Biochemist: This site on the putative pterin-4-alpha-carbinolamine dehydratase of Paracidovorax citrulli mixes greasy helical surface with charged side chains and a loop at the chain's end. How does a nanobody cover the nonpolar part without stranding polar groups away from water?

The target is: MTSSSMLTKKDWSAHARRALSPTEIVTRLADLQGWALSGDGAAVAIEKTYRFANYYETISFVNAVAFIANAQDHHPDLSVHYDRCVVRLNTHDVKGISTTDLECAARFDALLAASE

The starting nanobody is: DVQLVESGGGLVQAGGSLRLSCAASGFTFRTQNMYWGRQAPGKGREWVSDIYPSGGITYYASSVKGRFTISRDNAKNTLYLQMNNLKPEDTALYYCVKLVRGSGGLIRFVWGQGTQVTVSS

In silico complex, binder last:
């Protein structure tokens, strides 16, 4: 049996990943409110701005995003401001957008659905 | 108050199985994403798996995918982790985890006290 130690999280993800077609992306984005395409070519990404009342809330969201990103070994570009965080996701090794980007987007949205 | 009480840990030989349970209270369980985390000796806490409210959407760390199954019983307010084909590297304190968003909008994780899983070779 092949040992899992010879395959890293990145190897498994890269082995399964491909750039999604524009049709696939649009279909998936229909279920991801506020996420949209930005950039073009190899710089294409999906992007969402999350808005908050103050920097405390913004940073707490950033920390939660980091937890998910580290767990998935897939990290967004973040632009962090006083009252908002702009999240950009793409998959460099496929020079486009993969299902991993869409999964991350959904997981980041779910952080805001938590209750008290 | 959010309360998360894990159980089902123990000592098991490599290749064995365990089923962890988490009794949840103090919130509306059926509407919340739930998580399992773990902490191996001398290491930081790490994410293992999460599950959406309906139970139909699940995610797993690559090190456990295919061996572990997360599930939930919303009628019993209980989260489960079925662990099969256990390996020594799975030895850790396992935690039930809930994300909490307070009245000020601050996001934090609530971790239970944990249940110990020890896998001998």
């Amino acid at each position: 049996m092949t040992s899992s130690s010879m395959l890293t999280k990145k190897d498994w993800s890269a082995h399964a990943r491909r750039a999604l077609s524009p049709t696939e992306i649009v279909t998936r984005l229909a279920d991801l409110q506020g996420w949209a395409l930005s950039g073009d070519g190899a710089a294409v990404a999906i992007e969402k701005t999350y808005r908050f009342a103050n920097y405390y809330e913004t940073i707490s969201f950033v920390n939660a995003v980091a937890f998910i990103a580290n767990a998935q070994d897939h990290h967004p570009d973040l632009s962090v401001h006083y009252d908002r965080c702009v999240v950009r996701l793409n998959t460099h090794d496929v020079k486009g957008i993969s299902t991993t980007d869409l999964e991350c987007a959904a997981r980041f949205d779910a952080l805001l659905a938590a209750s008290e | 108050d959010v309360q998360l009480v894990e159980s089902g840990g123990g000592l098991v030989q490599a290749g064995g199985s365990l089923r962890l349970s988490c009794a949840a209270s103090g919130f509306t369980f059926r509407t919340q994403n739930m998580y399992w985390g773990r902490q191996a000796p001398g290491k930081g806490r790490e994410w293992v798996s999460d599950i959406y409210p309906s139970g139909g959407i699940t995610y797993y760390a690559s090190s456990v995918k295919g061996r572990f199954t997360i599930s939930r019983d919303n009628a019993k307010n209980t989260l489960y982790l079925q662990m099969n084909n256990l390996k020594p590297e799975d030895t850790a304190l396992y935690y039930c985890v809930k994300l909490v968003r307070g009245s000020g909008g601050l996001i934090r994780f609530v971790w239970g006290q944990g249940t110990q899983v020890t896998v001998s070779s």

Structural biologist: We can judge that by comparing each trial with the reference, the best design so far. All structures and binding effects here are inferred by computation, not observed. Numbering runs sequentially along each chain, without an antibody scheme.

Biochemist: What happens with the binder edits Phe27→Tyr, Tyr52→Phe and Leu99→Tyr, one in each CDR?

Structural biologist: Predicted binding is reduced, so the start remains the reference. Phe27 and Tyr52 only graze the target, while Leu99 in CDR3 rests on target Leu111. Tyrosine may be too bulky there, but the variant cannot be placed reliably, so that is a guess.

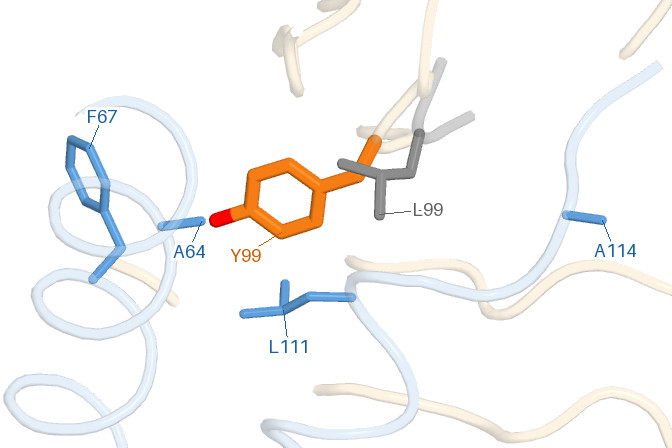
Leu99→Tyr near target Leu111 and Ala114, with the old side chain gray, the new one orange and target residues blue. In every panel, a dashed line is a polar contact in that particular model; the text counts only contacts that most of the models share.

Biochemist: And Gln32→Asn in CDR1, with Leu106→Ile and Ile107→Leu in CDR3?

Structural biologist: That set is predicted to stabilize the complex and becomes the reference. The shorter Asn32 keeps the hydrogen bonds to target Ser115. Ile106 still meets target Tyr56 and adds Glu57. Leu107, like isoleucine, lies against target Ser60 and Phe61 and bonds to Ser60 through its backbone. Moving the side-chain branches may improve the fit, though no edit can be credited alone.

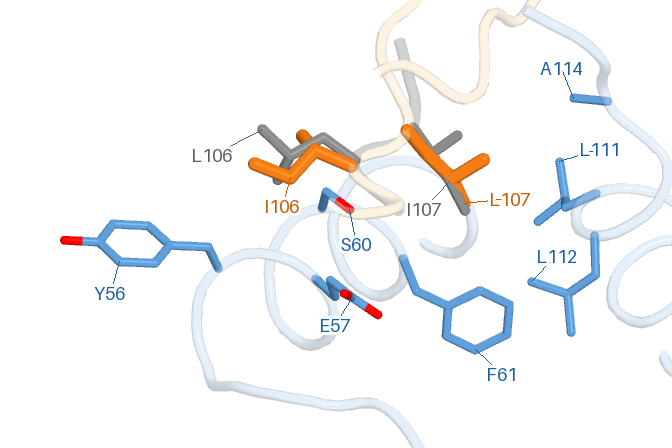
Ile107→Leu and Leu106→Ile beside target Tyr56, Glu57, Ser60 and Phe61.

Biochemist: What about Arg101→Ser and Gly104→His, both in CDR3?

Structural biologist: The variant scores far below the reference. Arg101 contacts target Ala114 and pairs backbone to backbone with Ser115, while Gly104 brushes target Glu57. Serine may give too little support, or histidine may crowd the loop, but there is no trustworthy pose to check.

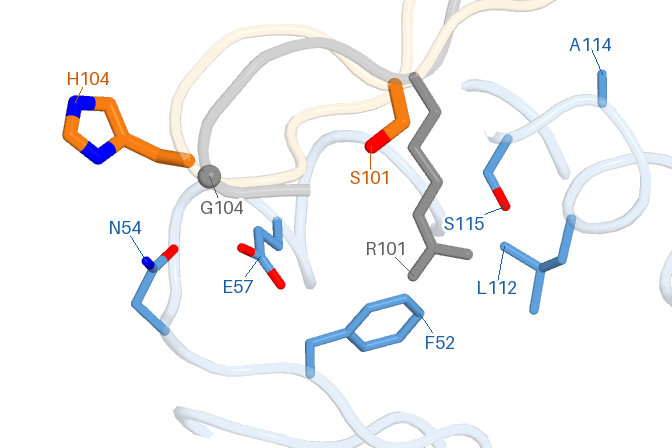
Arg101→Ser and Gly104→His with target Glu57, Ala114 and Ser115.

Biochemist: How do Gly102→Phe and Ile106→Tyr fare in the same loop?

Structural biologist: They are expected to hurt. Gly102 skims target Glu116, and phenylalanine finds no lasting partner. Tyr106 keeps target Tyr56 and Glu57 and adds Ser60, so lost contact hardly explains it. An exposed ring replacing a flexible glycine could be the cost.

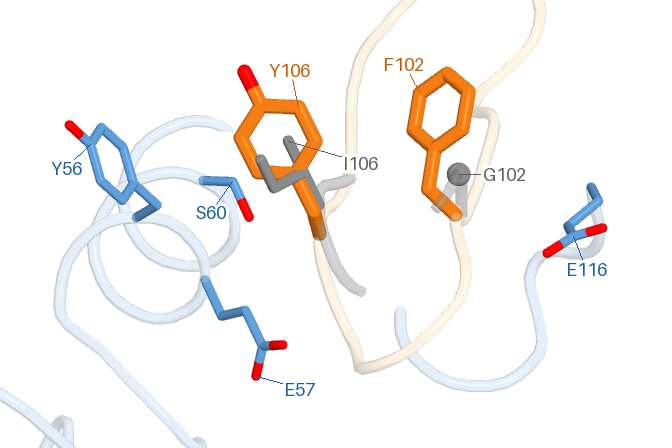
Ile106→Tyr and Gly102→Phe with target Tyr56, Glu57, Ser60 and Glu116.

Biochemist: Suppose CDR1 takes Phe27→Ile, Asn32→Asp and Asn33→Leu.

Structural biologist: It is less likely to bind, by the model. Leu33 settles on target Ala110, which asparagine only grazes, and Ile27 has no steady contact. Asp32 still bonds to target Ser115 but no longer to its backbone, perhaps because a carboxylate cannot donate a hydrogen bond. Binder Arg101 also leaves target Ala114.

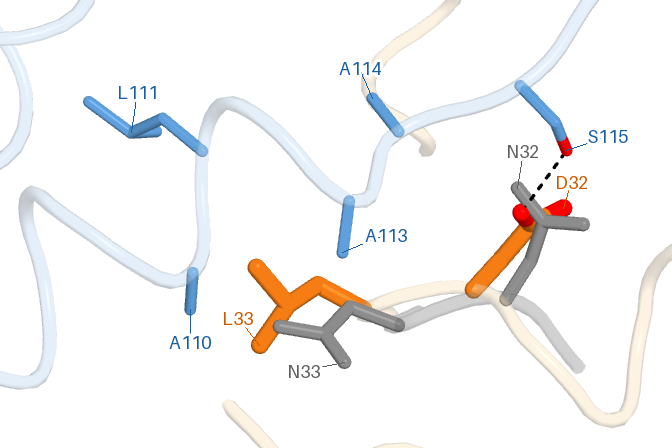
Asn32→Asp and Asn33→Leu near target Ala110 and Ser115.

Biochemist: What of Lys98→Gln and Phe109→Met in CDR3?

Structural biologist: Predicted binding is greatly reduced. Lys98 hydrogen-bonds to target Ser115, and Phe109 covers target Ala64 and Phe67. The variant has no dependable pose, but giving up both a charged donor and a flat ring plausibly loosens two separate attachments.

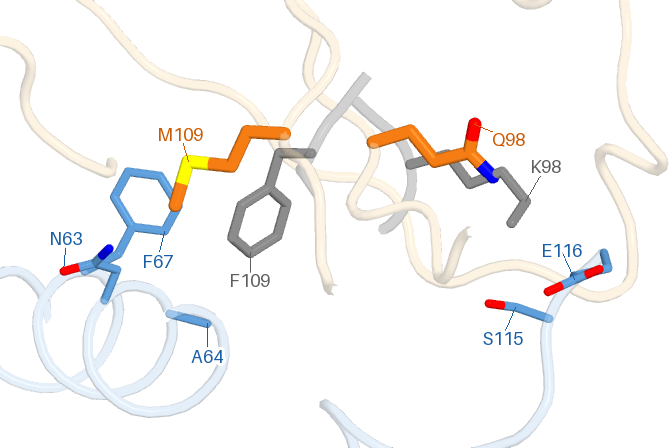
Phe109→Met and Lys98→Gln with target Ala64, Phe67 and Ser115.

Biochemist: And Thr31→Asp in CDR1 with Leu107→Ile?

Structural biologist: This trial scores below the reference. Neither residue at 31 holds onto the target. Ile107 retains leucine's contacts and adds target Leu112. Binder Trp47 gains target Arg107, while binder Leu99 loses target Ala114. These mixed changes offer no clear explanation.

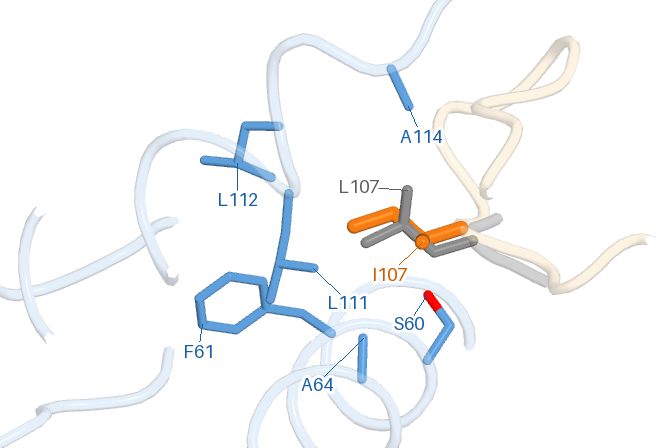
Leu107→Ile among target Ser60, Phe61 and Leu112.

Biochemist: How about Asn33→Thr in CDR1 and Ile57→Thr in CDR2?

Structural biologist: Predicted binding is improved, and both edits enter the reference. Asn33 only brushes target Ala110, and neither Ile57 nor either threonine makes steady contact, so the contacts don't account for the gain. Loop shape or better solvation might.

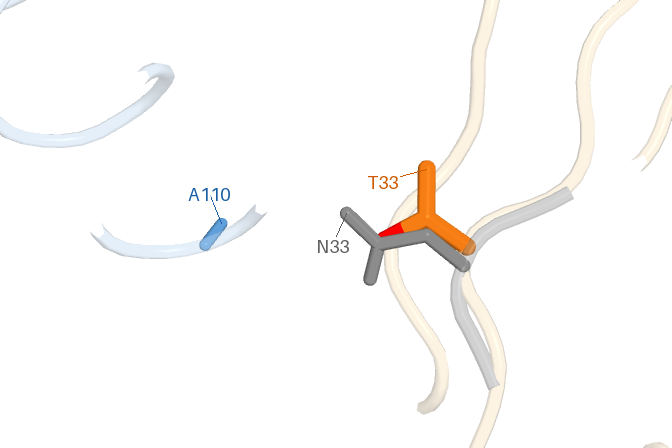
Asn33→Thr beside target Ala110.

Biochemist: What follows from Tyr35→Ile in CDR1, with Gly105→Tyr and Ile106→Ala in CDR3?

Structural biologist: They are predicted to destabilize the complex severely. Tyr35 leans on target Phe67, Ile106 on target Tyr56 and Glu57, and Gly105 passes close to target Glu57 and Ser60. Shrinking two contacting side chains while enlarging a glycine could spoil the fit, although the variant's placement is uncertain.

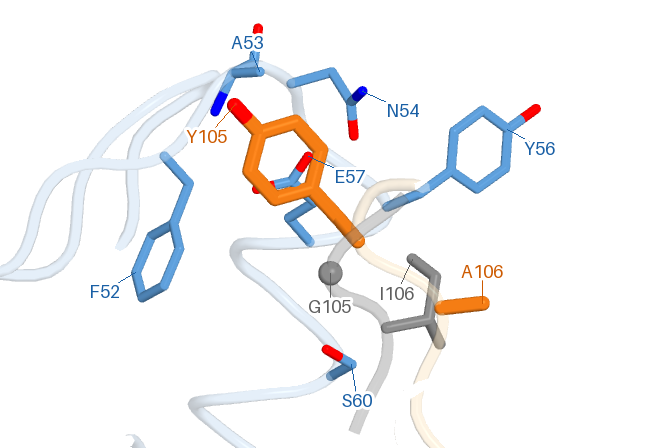
Ile106→Ala and Gly105→Tyr near target Tyr56, Glu57 and Ser60, with the variant laid onto the earlier design's pose.

Biochemist: Then Arg30→Ser, Tyr52→Asp and Gly104→Ser, one per CDR?

Structural biologist: This design scores above the reference and replaces it. Position 30 has no stable contact either way, and Ser104 grazes target Glu57 as glycine does. Asp52 gives up tyrosine's faint touch on target Ala106, Arg107 and Ala110. No new contact explains the gain, though a more negative binder surface may suit target Arg107.

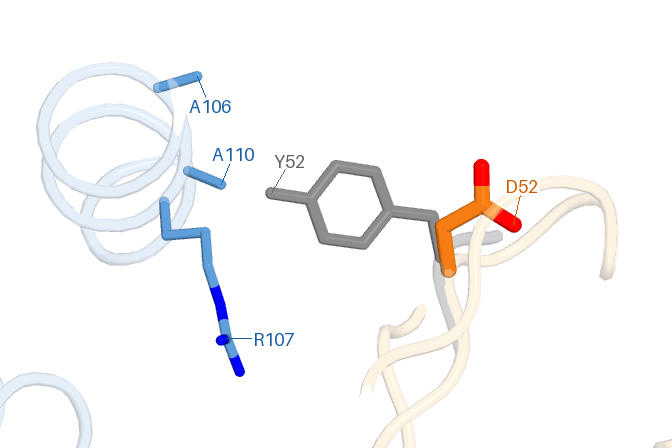
Tyr52→Asp near target Ala106, Arg107 and Ala110.

Biochemist: What if Thr57→Ile and Leu107→Ile restore two starting residues?

Structural biologist: That is expected to hurt badly. Binder position 57 still lacks a partner, and Ile107 keeps target Ser60 and Phe61. The losses lie elsewhere: binder Asn32 and Arg101 lose hydrogen bonds to target Ser115, and binder Tyr35 leaves target Phe67. The effect seems to spread through the loops.

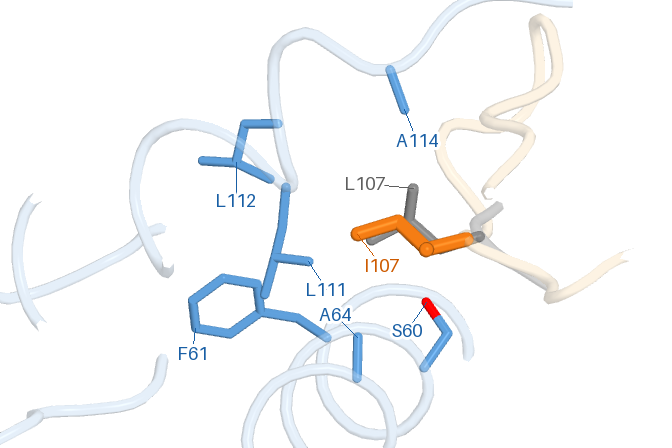
Leu107→Ile with target Ser60, Phe61 and Ala64.

Biochemist: And Asp52→Ser paired with Leu107→Ile?

Structural biologist: Predicted binding is reduced. Contacts at both edited positions are unchanged, but the binder shifts. Its Trp47 gains target Gln72 and Arg107, and its Tyr59 gains target Glu103. Meanwhile its Tyr35, Val100 and Arg101 let go of target Phe67, Glu116 and the Leu112 backbone, respectively, apparently a poor exchange.

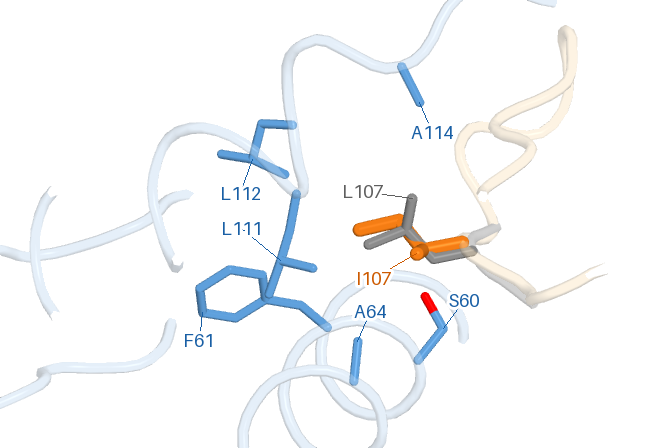
Leu107→Ile near target Ser60, Phe61 and Leu111.

Biochemist: How does the model treat Tyr35→Phe, Leu99→Thr and Phe109→Val?

Structural biologist: As much less likely to bind. Positions 35 and 109 both lose their hold around target Phe67, and Thr99 keeps target Leu111 but not Ala114. The pose moves, and binder Asn32 and Lys98 lose their bonds to target Ser115. The smaller side chains probably cover this nonpolar patch less well.

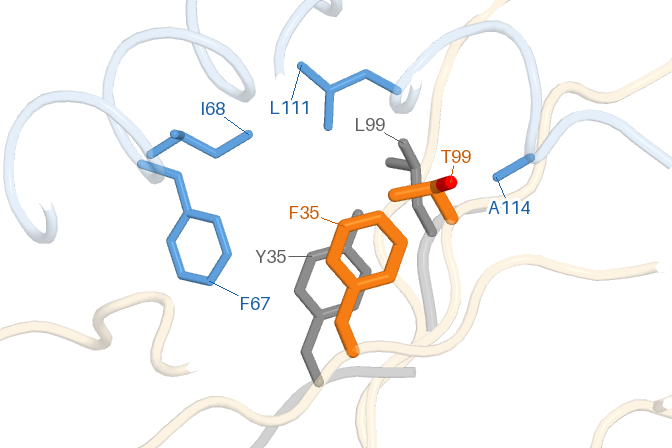
Tyr35→Phe and Leu99→Thr with target Phe67, Leu111 and Ala114.

Biochemist: What about Asn32→Gln with Leu107→Ile?

Structural biologist: It scores below the reference. Gln32 adds packing and a hydrogen bond to the backbone at target Ser115, and Ile107 keeps leucine's partners, so the contacts don't explain it. Every return to Ile107 fares worse, suggesting that branching next to the backbone fits less well, but that edit never comes alone.

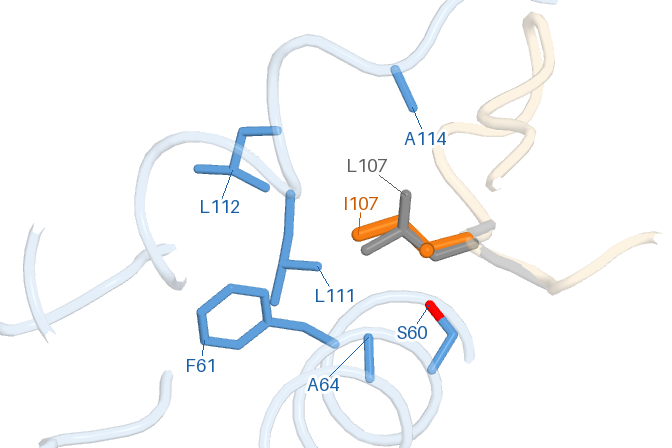
Leu107→Ile beside target Ser60, Phe61 and Ala114.

Biochemist: Consider Arg101→Leu, Leu107→Gln and Phe109→Asp.

Structural biologist: They are predicted to destabilize the complex greatly, and no reliable pose emerges. In the reference, Arg101 bonds to the target backbone at Leu112 and Ser115, while Leu107 and Phe109 cover target Phe61, Ala64 and Phe67. Burying an amide and a carboxylate there would probably cost hydration with little in return.

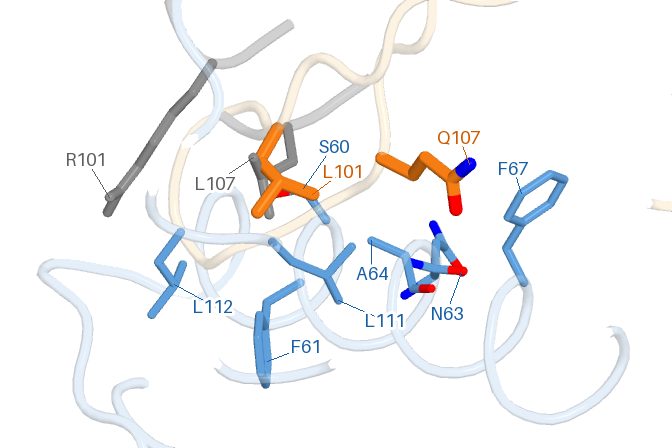
Leu107→Gln and Arg101→Leu near target Ser60, Phe61 and Leu112, with the variant superimposed on the earlier design's pose.

Biochemist: And Arg101→His with Gly105→His?

Structural biologist: Predicted binding is sharply reduced. His101 trades arginine's contacts for bonds to the target backbone at Leu111 and Ala113 and a seat on Leu112, and His105 meets target Glu57. But binder Lys98, Leu99 and Val100 lose contacts with target Ser115, Ala114 and Glu116, respectively, suggesting a disturbed grip on the target's tail.

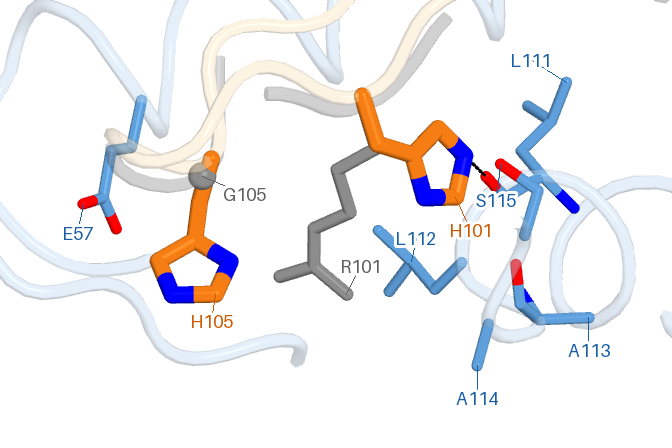
Arg101→His and Gly105→His with target Glu57, Leu111, Leu112 and Ala113.

Biochemist: What about Arg101→Leu and Gly105→Arg?

Structural biologist: That pair scores far below the reference. Arg105 forms a salt bridge with target Glu57. Leu101 keeps target Ala114 and Ser115 and adds a backbone bond to Glu116, but loses the bond to Leu112. The contacts alone don't explain so large a drop; the loop may depend on glycine's flexibility or arginine's polar reach.

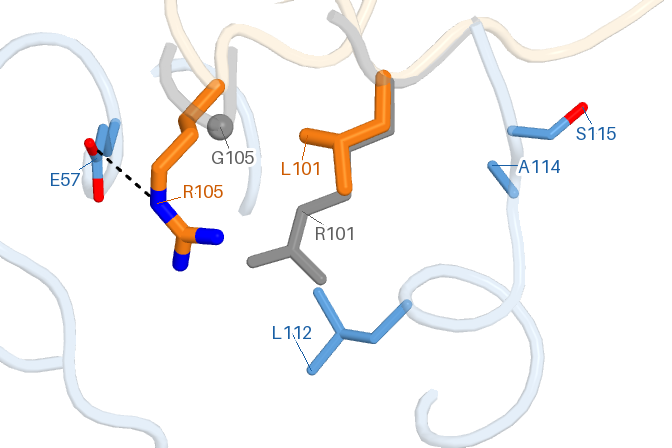
Arg101→Leu and Gly105→Arg with target Glu57, Leu112, Ala114 and Ser115.

Biochemist: And Asp50→Tyr in CDR2, with Val100→Thr and Gly105→Ser in CDR3?

Structural biologist: They are expected to hurt greatly. Asp50's salt bridge to target Arg107 disappears, and Tyr50 lies on target Phe67, Ile68 and Leu111 in a different binding pose. Thr100 only skims target Glu116, where valine sits firmly, and position 105 drifts from target Glu57 toward Arg51. The salt bridge may help set the orientation, though it is not tested alone.

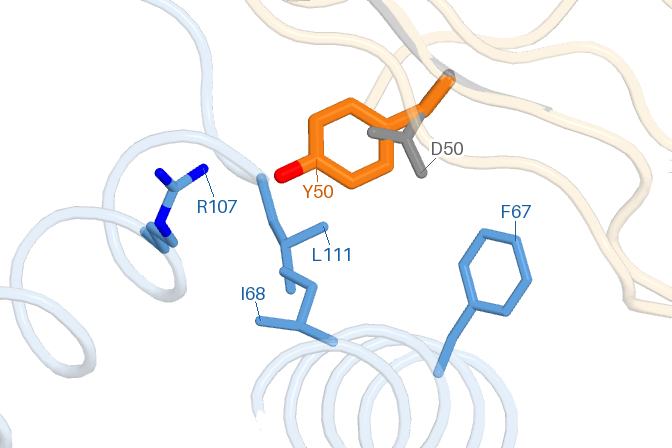
Asp50→Tyr near target Phe67, Ile68, Arg107 and Leu111, with the old binder laid onto the new pose.

Biochemist: Which design comes out best overall?

Structural biologist: The one carrying Arg30→Ser, Gln32→Asn, Asn33→Thr, Tyr52→Asp, Ile57→Thr, Gly104→Ser, Leu106→Ile and Ile107→Leu. It scores far above the start, and its interface is predicted with confidence.

Its sequence is: DVQLVESGGGLVQAGGSLRLSCAASGFTFSTNTMYWGRQAPGKGREWVSDIDPSGGTTYYASSVKGRFTISRDNAKNTLYLQMNNLKPEDTALYYCVKLVRGSSGILRFVWGQGTQVTVSS

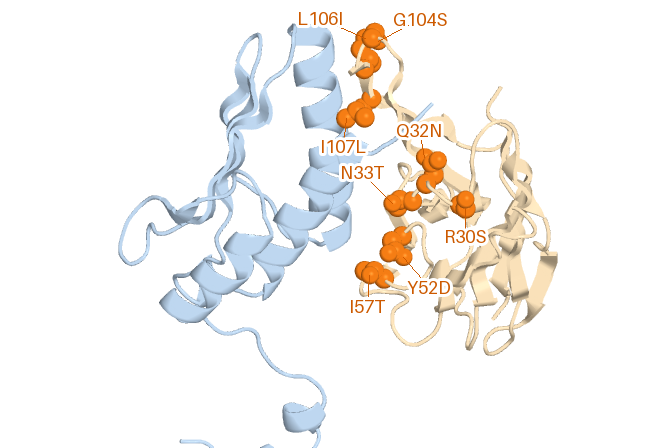
The whole final complex, with the target pale blue, the binder pale orange and side chains that differ from the start as orange spheres.

Biochemist: So what does this target want from a binder?

Structural biologist: On the helices, the predictions favor closely fitted hydrophobic cover: Ile106 on target Tyr56, Leu107 on target Phe61, Leu99 on target Leu111, and aromatic Tyr35, Trp47 and Phe109 around target Phe67. An acidic Asp50 complements target Arg107. At the target's tail, they favor hydrogen-bond donors, with binder Asn32, Lys98 and Arg101 holding Ser115 and the nearby backbone. Small polar residues suit the binder's rim at 30, 33, 52, 57 and 104.

They disfavor replacing the binder's Arg101 or Asp50, enlarging its Gly105, returning to Ile107, or making its hydrophobic contacts smaller or polar. Because the edits come in groups, each preference is an inference, but added contacts repeatedly fail to improve predicted binding when the hold on the target's tail slips.